# Nanobody substitutions against phosphoglycerate mutase

Target, phosphoglycerate mutase from Bacilli: MIKIVYLMRHGQTLFNELKKVQGWCDSPLTELGKEQARQARKYFQSQGIQFGQAYASTQERACDTLEIVCDLPYQRKKGLKEWNFGRFEGEPEFLNPALPYGDFFVYYGGESQEQLMQRMNDTMQAIMQEVNNDLPTLVVSHGAACRNFMRVWEEFAKTDTHQRLGNCCILKFAYEDEKFILLEIVNPNEAEKK

Starting nanobody, numbered sequentially along the chain: EVQLVESGGGLVQPGGSLTLSCAASGFTISDANMAWYRQAPGKKRELVAFISDEGRTFYMDSVKGRFTISRDNAKNSVYLQMNSLRAEDTAVYYCAAHFFDEGYVSWGQGTLVTVSS

The predicted pose of the binder on its target:
């Protein structure tokens, strides 16, 4: 049985606006962030999508985004949290090391890229194995978490993966034979701008 | 699609100057952190110059005072002015866009700079 999951980045937060490192720390959605989530909701409605289940990171910015996007009760999963940047949390982003980050943040109490990739994949697999209906699943997570999950499955992607994953971007995956096949990346806010 | 296209490389004598250009598409550079890297044969790719979205700049020690990174947001382009060139500056130079909030870097194809008499 092929299952569908929409993996979504949360809306803009204060720390996104201020360009501060935001992993396991948290800041509130901005008014723009809330509007981005409303546009994602409109996108799903325009496509006739009704979710059967919903999941969010335990971080409030993801929960708040999901609550704007759909009316379902949802489960919170610690495995969907953003990259843990350790002692860099709240620091200006321009102080970050050159990409790729690799294991840099491990030395500051955070996690490595491999740890992030592993826990995101494990969590997404567990979510999809729980699904027992043919309705699509909504999952709200974070920028680097979504990017690195996509990287785990990049060789199976059916669309260009060299796109920005802006706030409230939506990654549509097919789940079949324990594989995630990226079908589409959607930015609902850009569609409205024309 | 994020794309970065470098130009301006070539052969130049020691003490000479070159300007490298990087034209960006698929995103607006005014919101991005941009950099130039270089890679000499048999060496690891190294950061040469960096410019934040707010205009803060950083340079590797060996190019400080000789190289200047700049941006032209209206042309969606980044530049590297290279003065007082030395043989050790010979490398392929790459433009890069850093998207720190998603842990993503995009690279250009590179442009060769050769400093030789």
């Amino acid at each position: 049985m092929i299952k569908i999951v929409y993996l979504m980045r949360h809306g803009q937060t204060l720390f996104n606006e201020l360009k501060k490192v935001q992993g396991w720390c948290d800041s509130p959605l901005t008014e723009l962030g809330k509007e981005q989530a409303r546009q994602a909701r409109k996108y799903f409605q325009s496509q006739g999508i009704q979710f059967g289940q919903a999941y969010a990171s335990t971080q409030e910015r993801a929960c708040d985004t999901l609550e704007i996007v759909c009316d379902l009760p949802y489960q919170r999963k610690k495995g969907l949290k953003e990259w843990n940047f350790g002692r860099f949390e709240g620091e200006p982003e321009f102080l970050n090391p050159a990409l790729p980050y690799g294991d840099f943040f491990v030395y500051y109490g955070g996690e490595s890229q491999e740890q992030l990739m592993q826990r995101m994949n494990d969590t997404m697999q567990a979510i999809m194995q729980e699904v027992n209906n043919d309705l699509p699943t909504l999952v709200v997570s974070h920028g680097a978490a979504c990017r690195n999950f996509m990287r785990v499955w990049e060789e199976f992607a059916k669309t260009d993966t060299h796109q920005r994953l802006g706030n409230c971007c939506i990654l549509k995956f097919a789940y079949e034979d324990e594989k995630f096949i990226l079908l589409e990346i959607v930015n609902p806010n850009e569609a409205e701008k024309k | 699609e994020v794309q970065l296209v470098e130009s301006g490389g070539g052969l130049v004598q020691p003490g000479g100057s070159l300007t490298l250009s990087c034209a960006a598409s698929g995103f607006t550079i005014s919101d991005a952190n941009m950099a130039w890297y270089r890679q000499a044969p048999g060496k690891k790719r190294e950061l040469v110059a960096f410019i934040s979205d707010e205009g803060r700049t950083f340079y590797m020690d060996s190019v400080k005072g000789r190289f200047t990174i700049s941006r032209d947001n209206a042309k969606n382009s980044v530049y590297l002015q290279m003065n007082s060139l030395r043989a050790e500056d010979t490398a392929v130079y790459y433009c890069a866009a850093h998207f720190f909030d998603e842990g993503y870097v995009s690279w250009g194809q590179g442009t060769l700079v050769t400093v030789s008499s």

All structures and binding outcomes here were computational predictions, and none was measured.

## CDR3 side chains

The first design put arginine in place of the binder's Tyr104, a CDR3 residue that lay against the target's Arg147. The model said this greatly weakened the interface, and it could not place the nanobody with confidence. The likely reason was that an aromatic ring suits the flat, charged end of an arginine, whereas another arginine would repel it. The starting nanobody remained the parent sequence, the best so far and the basis for the next design.

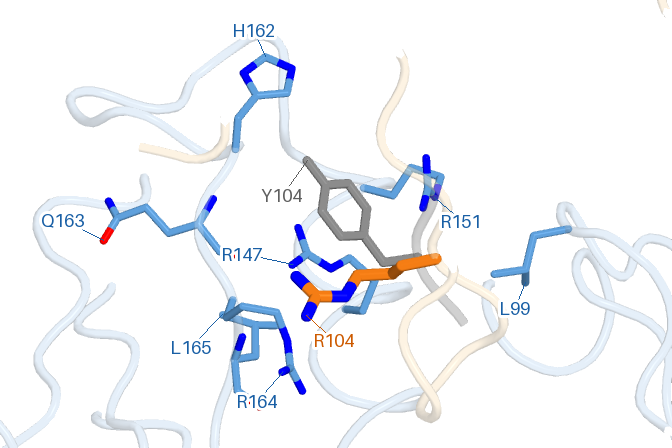
Arginine (orange) in place of Tyr104 (gray), overlaid on the parent's pose, with target residues including Arg147, Arg151 and His162 in blue. Only one of the repeated predictions is pictured each time, with dashes for its possible hydrogen bonds; the description keeps to bonds found in a majority of the models.

The next design combined phenylalanine in place of the binder's His98 with tryptophan in place of Val105. Both original residues touched the target's Leu99, and the histidine also reached its Ala98. The pair was likely a setback and was not kept. Both new rings met target Leu99, and the tryptophan extended to target Arg151, but binder Phe100 lost contact with that leucine and binder Val2 lost its backbone hydrogen bond with target His162. Although some packing appeared elsewhere, the larger side chains may have crowded this patch.

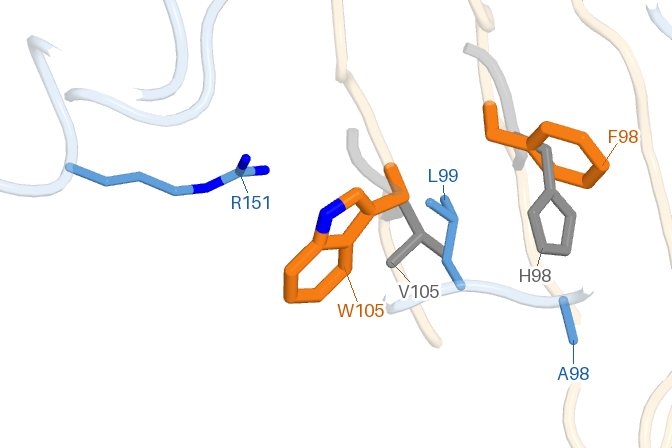
Phenylalanine in place of His98 and tryptophan in place of Val105, with target Ala98, Leu99 and Arg151.

Lysine was then tried in place of the binder's Tyr104, the ring resting on target Arg147. The substitution was predicted to reduce affinity sharply and was dropped. No reliable binding pose emerged. As with arginine, the probable cost was lost ring packing together with a positive charge brought up to a basic surface.

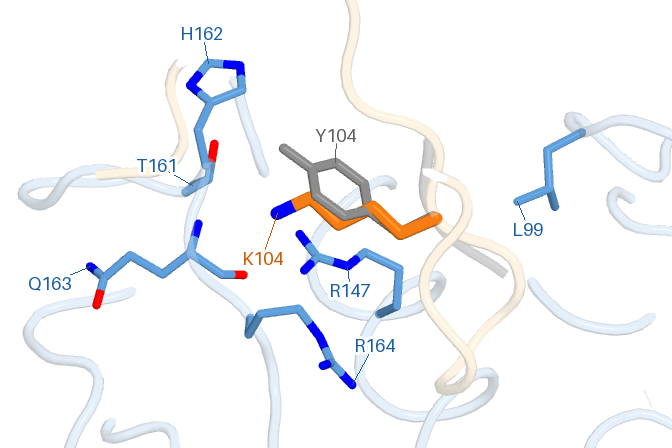
Lysine in place of Tyr104, overlaid on the parent's pose near target Arg147, His162 and Arg164.

Another design had valine in place of the binder's Phe100, which packed against target Glu93, Asn96, Leu99 and Tyr101 and hydrogen-bonded to that tyrosine through its own backbone. In the model the interface weakened, so phenylalanine stayed. Valine retained only the contact with target Glu93. Its side chain branches close to the main chain, which may have disfavored the loop shape needed for the hydrogen bond.

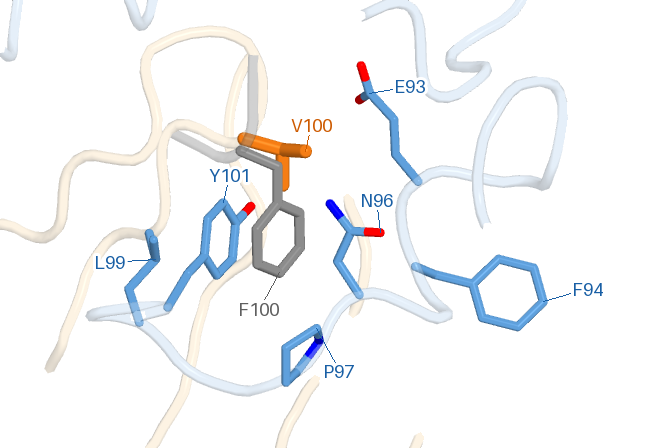
Valine in place of Phe100, with target Glu93, Asn96, Leu99 and Tyr101.

Next came tryptophan in place of the binder's Phe99, which rested on target Arg164. This was likely an improvement, and the design became the parent sequence. Tryptophan met the same arginine, and its broader, electron-rich ring plausibly made a better partner for the positive charge. Elsewhere, the backbone of binder Asp31 gained a hydrogen bond to target Lys19, while binder Phe50 and Asp101 settled against target Phe94 and Arg9, respectively. Some contacts with target Ala98, Leu99 and His162 were lost in exchange.

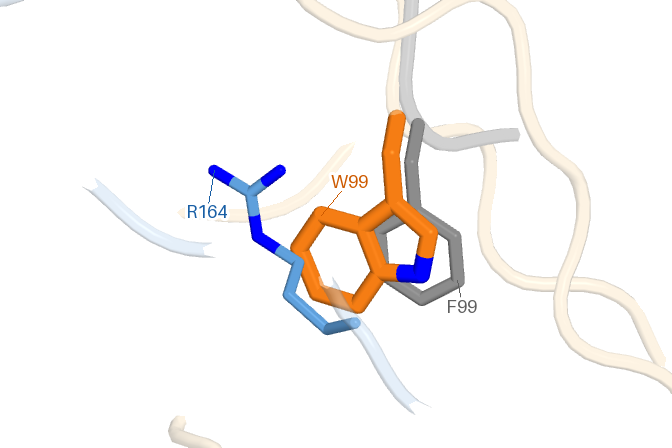
Tryptophan in place of Phe99, beside target Arg164.

## The CDR2 and CDR3 face

Valine in place of the binder's Arg56 was paired with aspartate in place of Trp99. The arginine, in CDR2, had leaned on target Phe94, and the tryptophan on target Arg164. The substitutions greatly reduced predicted affinity and were discarded. The model found no dependable arrangement for the complex. Aspartate could in principle pair with an arginine, but it is short and offers no broad face for packing. That may have mattered, although the effects of the two changes could not be separated.

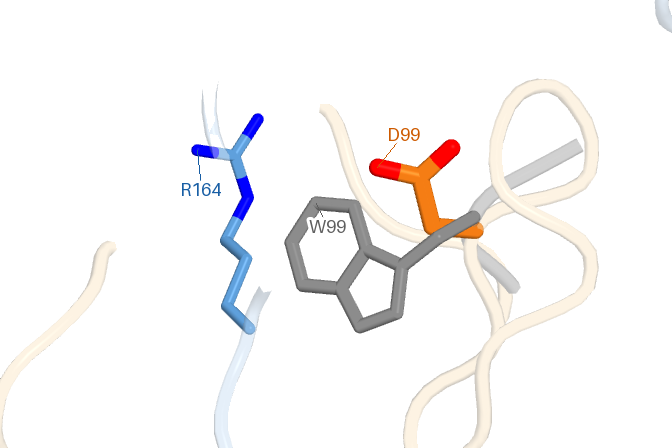
Aspartate in place of Trp99, with target Arg164.

The following design put tyrosine in place of the binder's Glu102. This glutamate formed salt bridges with target Arg147 and Arg164, hydrogen-bonded to the backbone of target Leu165, and fitted against target Gly143, Arg147 and Leu165. The model indicated a far weaker interface, and the glutamate was retained. The variant's position on the target was uncertain. A bulky, neutral ring presumably could not replace a carboxylate held between positive side chains.

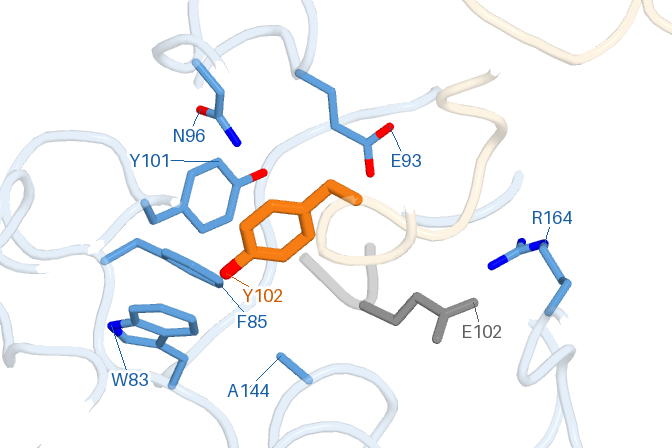
Tyrosine in place of Glu102, overlaid on the parent's pose among target Trp83, Phe85, Tyr101 and Arg164.

Histidine in place of the binder's Arg56 came together with proline in place of Tyr104. In the parent sequence, the arginine touched target Phe94, and the tyrosine touched target Arg147 and His162. The combination was likely a major setback and went no further. It gave no trustworthy pose. Losing the ring at position 104 would fit the earlier results there, and proline may also have distorted the loop, but the histidine's share was unknown.

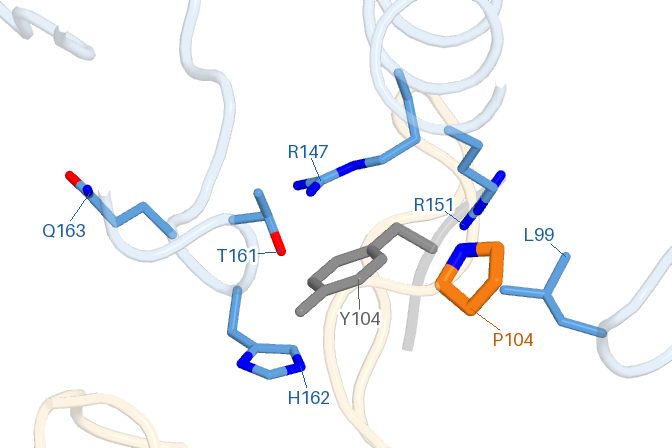
Proline in place of Tyr104, with target Arg147, Arg151 and His162.

A further design carried tryptophan in place of the binder's Asp53 and phenylalanine in place of Glu102. The aspartate had made a salt bridge with target Lys19, and the glutamate with target Arg147 and Arg164. These substitutions were predicted to cut affinity severely, and neither was kept. The nanobody could not be positioned reliably, probably because aromatic bulk did not make up for lost charge pairing. Since replacing Glu102 alone had already been very costly, this said little about Asp53.

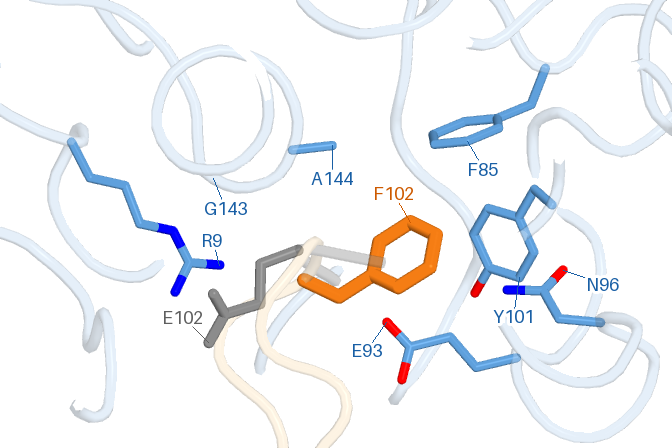
Phenylalanine in place of Glu102, with target Arg9, Phe85, Tyr101 and Gly143.

Aspartate in place of the binder's Trp99 was next combined with methionine in place of Phe100. The tryptophan had covered target Arg164, while the phenylalanine met target Glu93, Asn96 and Tyr101. According to the model, the interface became much weaker, so the parent sequence stood. With no credible pose to inspect, the cause could only be inferred: adjacent rings had given way to a short acid and a flexible chain, and either change could have loosened CDR3.

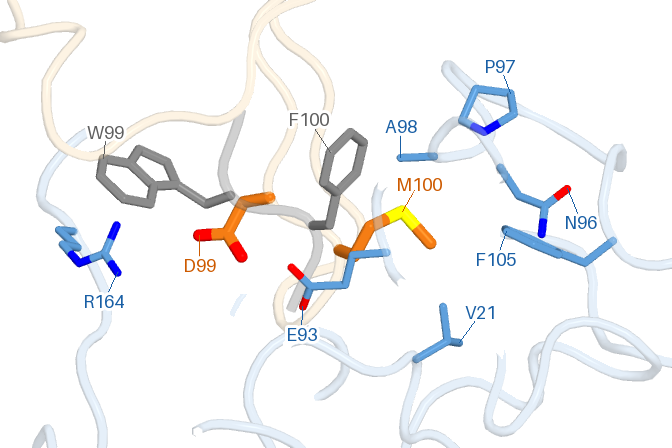
Aspartate in place of Trp99 and methionine in place of Phe100, with target Glu93, Asn96 and Arg164.

Tryptophan in place of the binder's Val105, which touched target Leu99, was then tried alone. It was likely a large setback, and valine stayed. The new ring lay against target Leu99 and Pro100. Binder Asp31 traded its hydrogen bond to target Lys19 for a salt bridge with target Arg164, binder Val2 met target His162, and binder Phe50 left target Phe94. These contacts did not explain so large a loss, though the added bulk may have shifted how the nanobody sat.

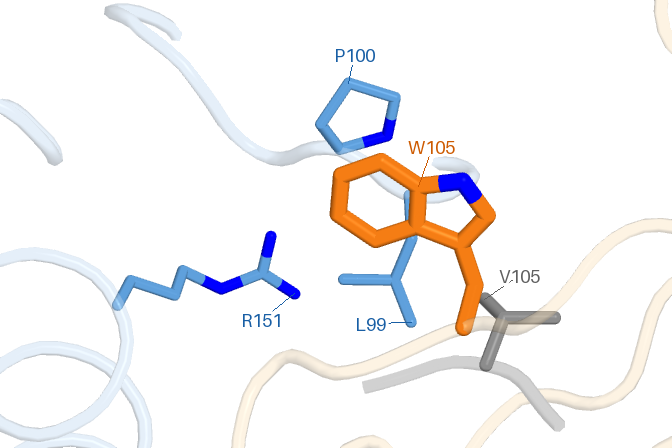
Tryptophan in place of Val105, with target Leu99, Pro100 and Arg151.

## Along the target from Glu93 to Tyr101

The next design had phenylalanine in place of the binder's Ile29 and lysine in place of Phe58. Ile29, in CDR1, had no stable contact with the target, while Phe58, in CDR2, sat against target Phe94. The substitutions enhanced predicted affinity, and both entered the parent sequence.

Lysine kept the packing and added hydrogen bonds to the backbone of target Phe94 and Asn96. In the binder's framework, Tyr37 and Leu47 reached target Ala98, and Tyr37 hydrogen-bonded to the backbone of target Leu99. Lysine plausibly suited the site because its hydrocarbon stem can lie along a ring while its amine reaches backbone carbonyls. Binder Phe29 made no lasting target contact, but an indirect contribution could not be excluded.

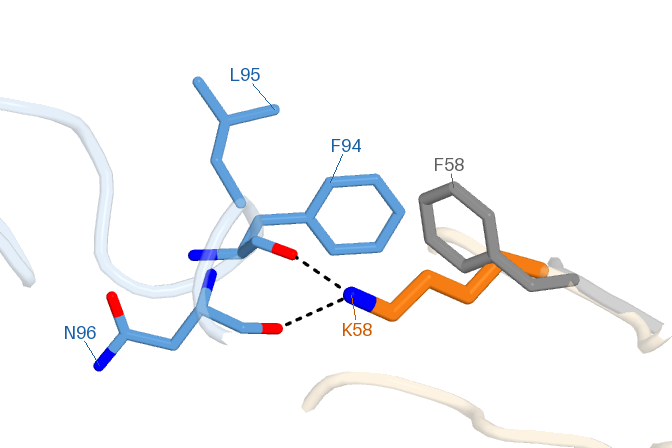
Lysine in place of Phe58, with target Phe94, Leu95 and Asn96.

Threonine was then put in place of the binder's His98, which bordered target Leu99. The model said this strengthened the interface, and the design became the parent sequence. Threonine held the same contact, and binder Val2 regained its backbone hydrogen bond with target His162. Binder Tyr37 and Asp101 lost their packing against target Ala98 and Arg9, respectively. The smaller side chain may have let CDR3 settle more comfortably beside the leucine.

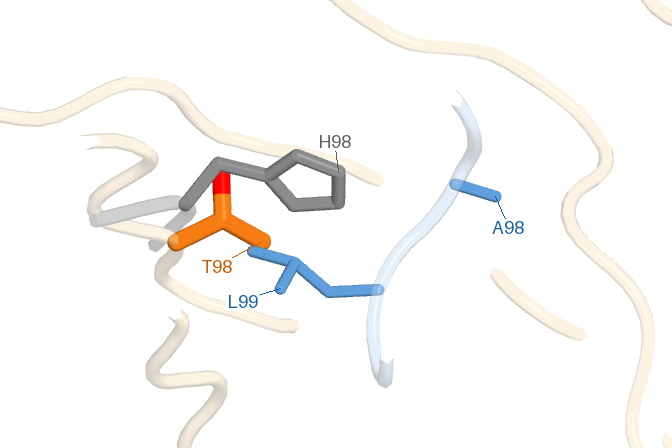
Threonine in place of His98, with target Ala98 and Leu99.

Another design joined aspartate in place of the binder's Trp99 with valine in place of Gly103. The tryptophan lay on target Arg164, whereas the glycine only grazed target Leu99, Tyr101 and Ala144. This was likely a severe setback and was not carried forward. As in every design with aspartate at position 99, the model could not settle on a pose. That pattern cast suspicion on the aspartate, but it was never tested alone, and valine could also have strained the loop.

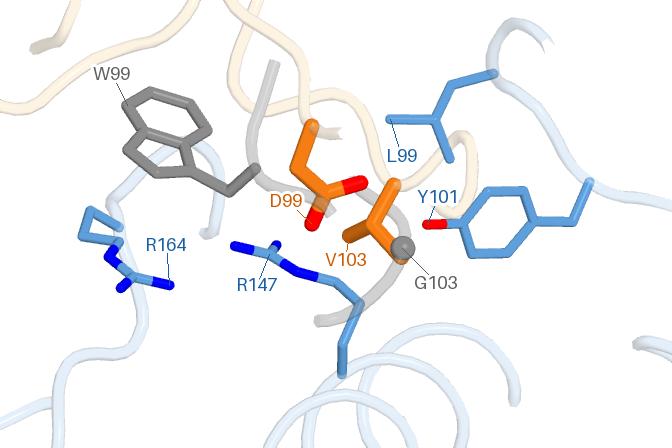
Aspartate in place of Trp99 and valine in place of Gly103, overlaid on the parent's pose with target Leu99, Tyr101, Arg147 and Arg164.

Proline was tried in place of the binder's Phe100, whose contacts at this stage were target Glu93, Asn96, Leu99 and Tyr101. The substitution was roughly neutral for predicted affinity, and the parent sequence was unchanged. Like valine earlier, proline packed only against target Glu93, but it preserved the backbone hydrogen bond to target Tyr101. Loop geometry may therefore have mattered more here than the aromatic ring, although valine and proline were tested in different parent sequences.

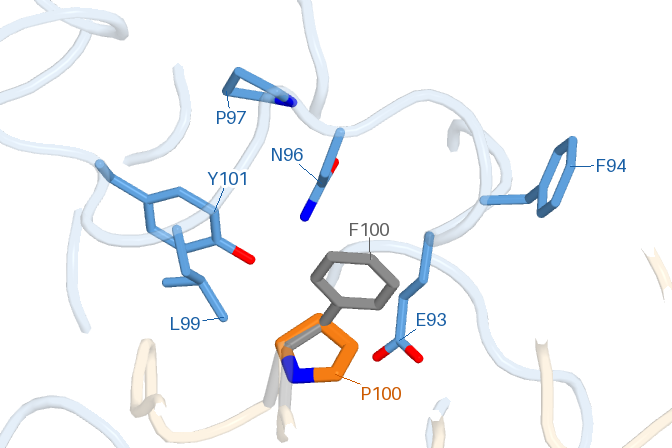
Proline in place of Phe100, with target Glu93, Asn96, Leu99 and Tyr101.

Asparagine in place of the binder's Gly103 added a side chain where the loop had only brushed target Leu99, Tyr101 and Ala144. The modelled interface was weaker, so glycine was kept. Asparagine packed against target Trp83 and Tyr101 and formed hydrogen bonds with the target's Tyr101 backbone, Gln113 and Arg151. The added contacts did not account for the outcome. Glycine may have allowed a more favorable turn, or stripping water from the amide may have cost more than its bonds returned.

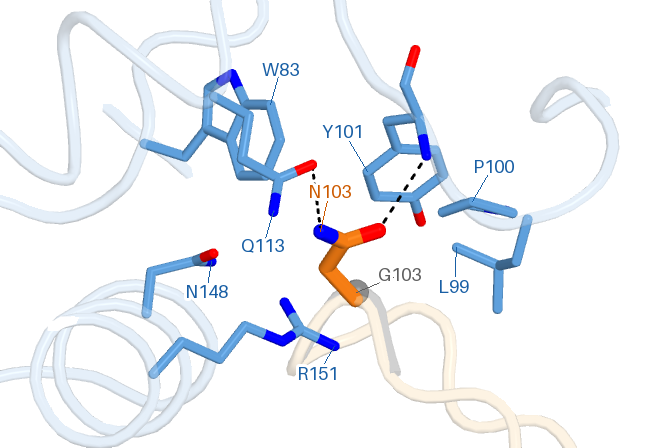
Asparagine in place of Gly103, with target Trp83, Tyr101, Gln113 and Arg151.

## CDR2 and CDR1 side chains

In CDR2, isoleucine went in place of the binder's Thr57, which made only glancing contact with target Phe94. It was likely a wash and was not adopted. Isoleucine touched that ring just as lightly, so its extra hydrophobic surface probably found little to cover.

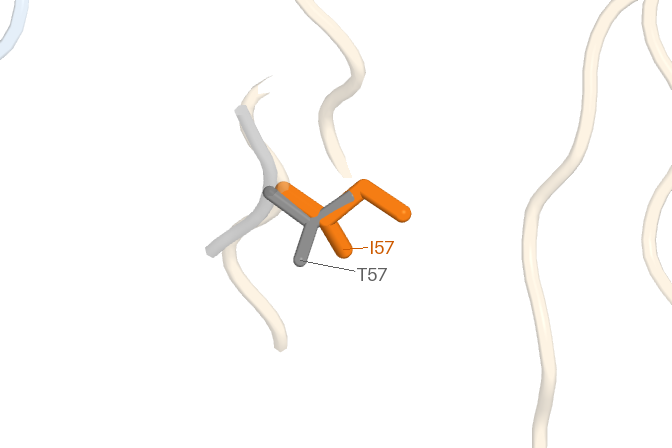
Isoleucine in place of Thr57, with no target residue near enough to be drawn.

In CDR1, tyrosine went in place of the binder's Phe27, which had no persistent contact with the target. The substitution was predicted to leave affinity about the same, and phenylalanine stayed. Tyrosine formed no stable contact either, which suggested that its hydroxyl had no useful partner on the target.

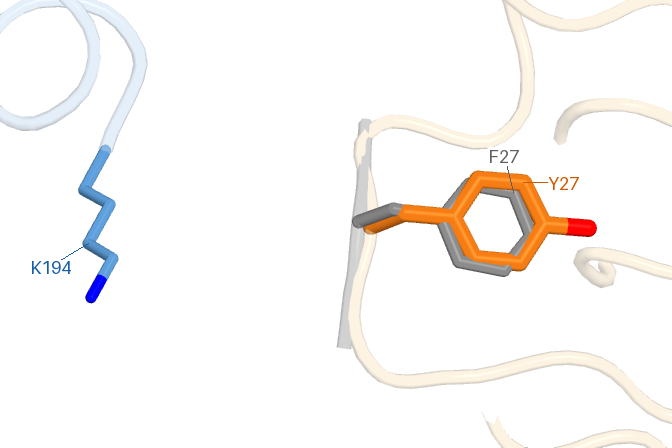
Tyrosine in place of Phe27, with target Lys194.

## The whole interface

The best design carried phenylalanine in place of Ile29, lysine in place of Phe58, threonine in place of His98 and tryptophan in place of Phe99. Its predicted binding was far better than that of the starting nanobody, and its interface was modelled with confidence.

Its sequence: EVQLVESGGGLVQPGGSLTLSCAASGFTFSDANMAWYRQAPGKKRELVAFISDEGRTKYMDSVKGRFTISRDNAKNSVYLQMNSLRAEDTAVYYCAATWFDEGYVSWGQGTLVTVSS

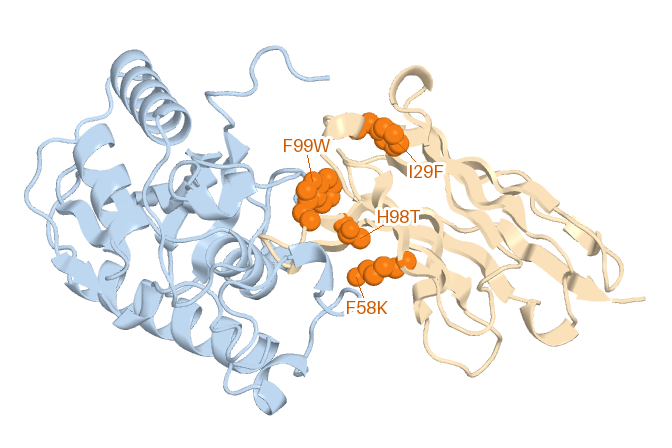
The whole complex, with the target in pale blue, the binder in pale orange and the side chains that differ from the start as orange spheres.

## What this target wants from a binder

The predictions favored a CDR3 that met the target's arginines with both acids and aromatic rings. Binder Asp101 paired with target Arg9 and Arg164, and binder Glu102 with target Arg147 and Arg164. Binder Trp99 and Tyr104 supplied rings against target Arg164 and Arg147, respectively. In CDR2, Asp53 added a salt bridge to target Lys19, though neither aspartate was tested on its own.

Along the target's Phe94 to Tyr101, the model favored close packing combined with backbone hydrogen bonds. On the binder, that meant a long hydrogen-bond donor such as lysine at 58, compact side chains at 98 and 105, and glycine at 103, supported by Tyr37, Leu47, Phe50 and Arg56. Binder position 100 accepted phenylalanine or proline, both of which kept the backbone bond to target Tyr101.

The predictions argued against a positive charge at binder position 104, an aromatic ring at 102, tryptophan at 105, valine at 100 and asparagine at 103. They also disfavored every combination containing aspartate at 99, and the substitutions tried at the peripheral positions 27 and 57 offered no expected gain.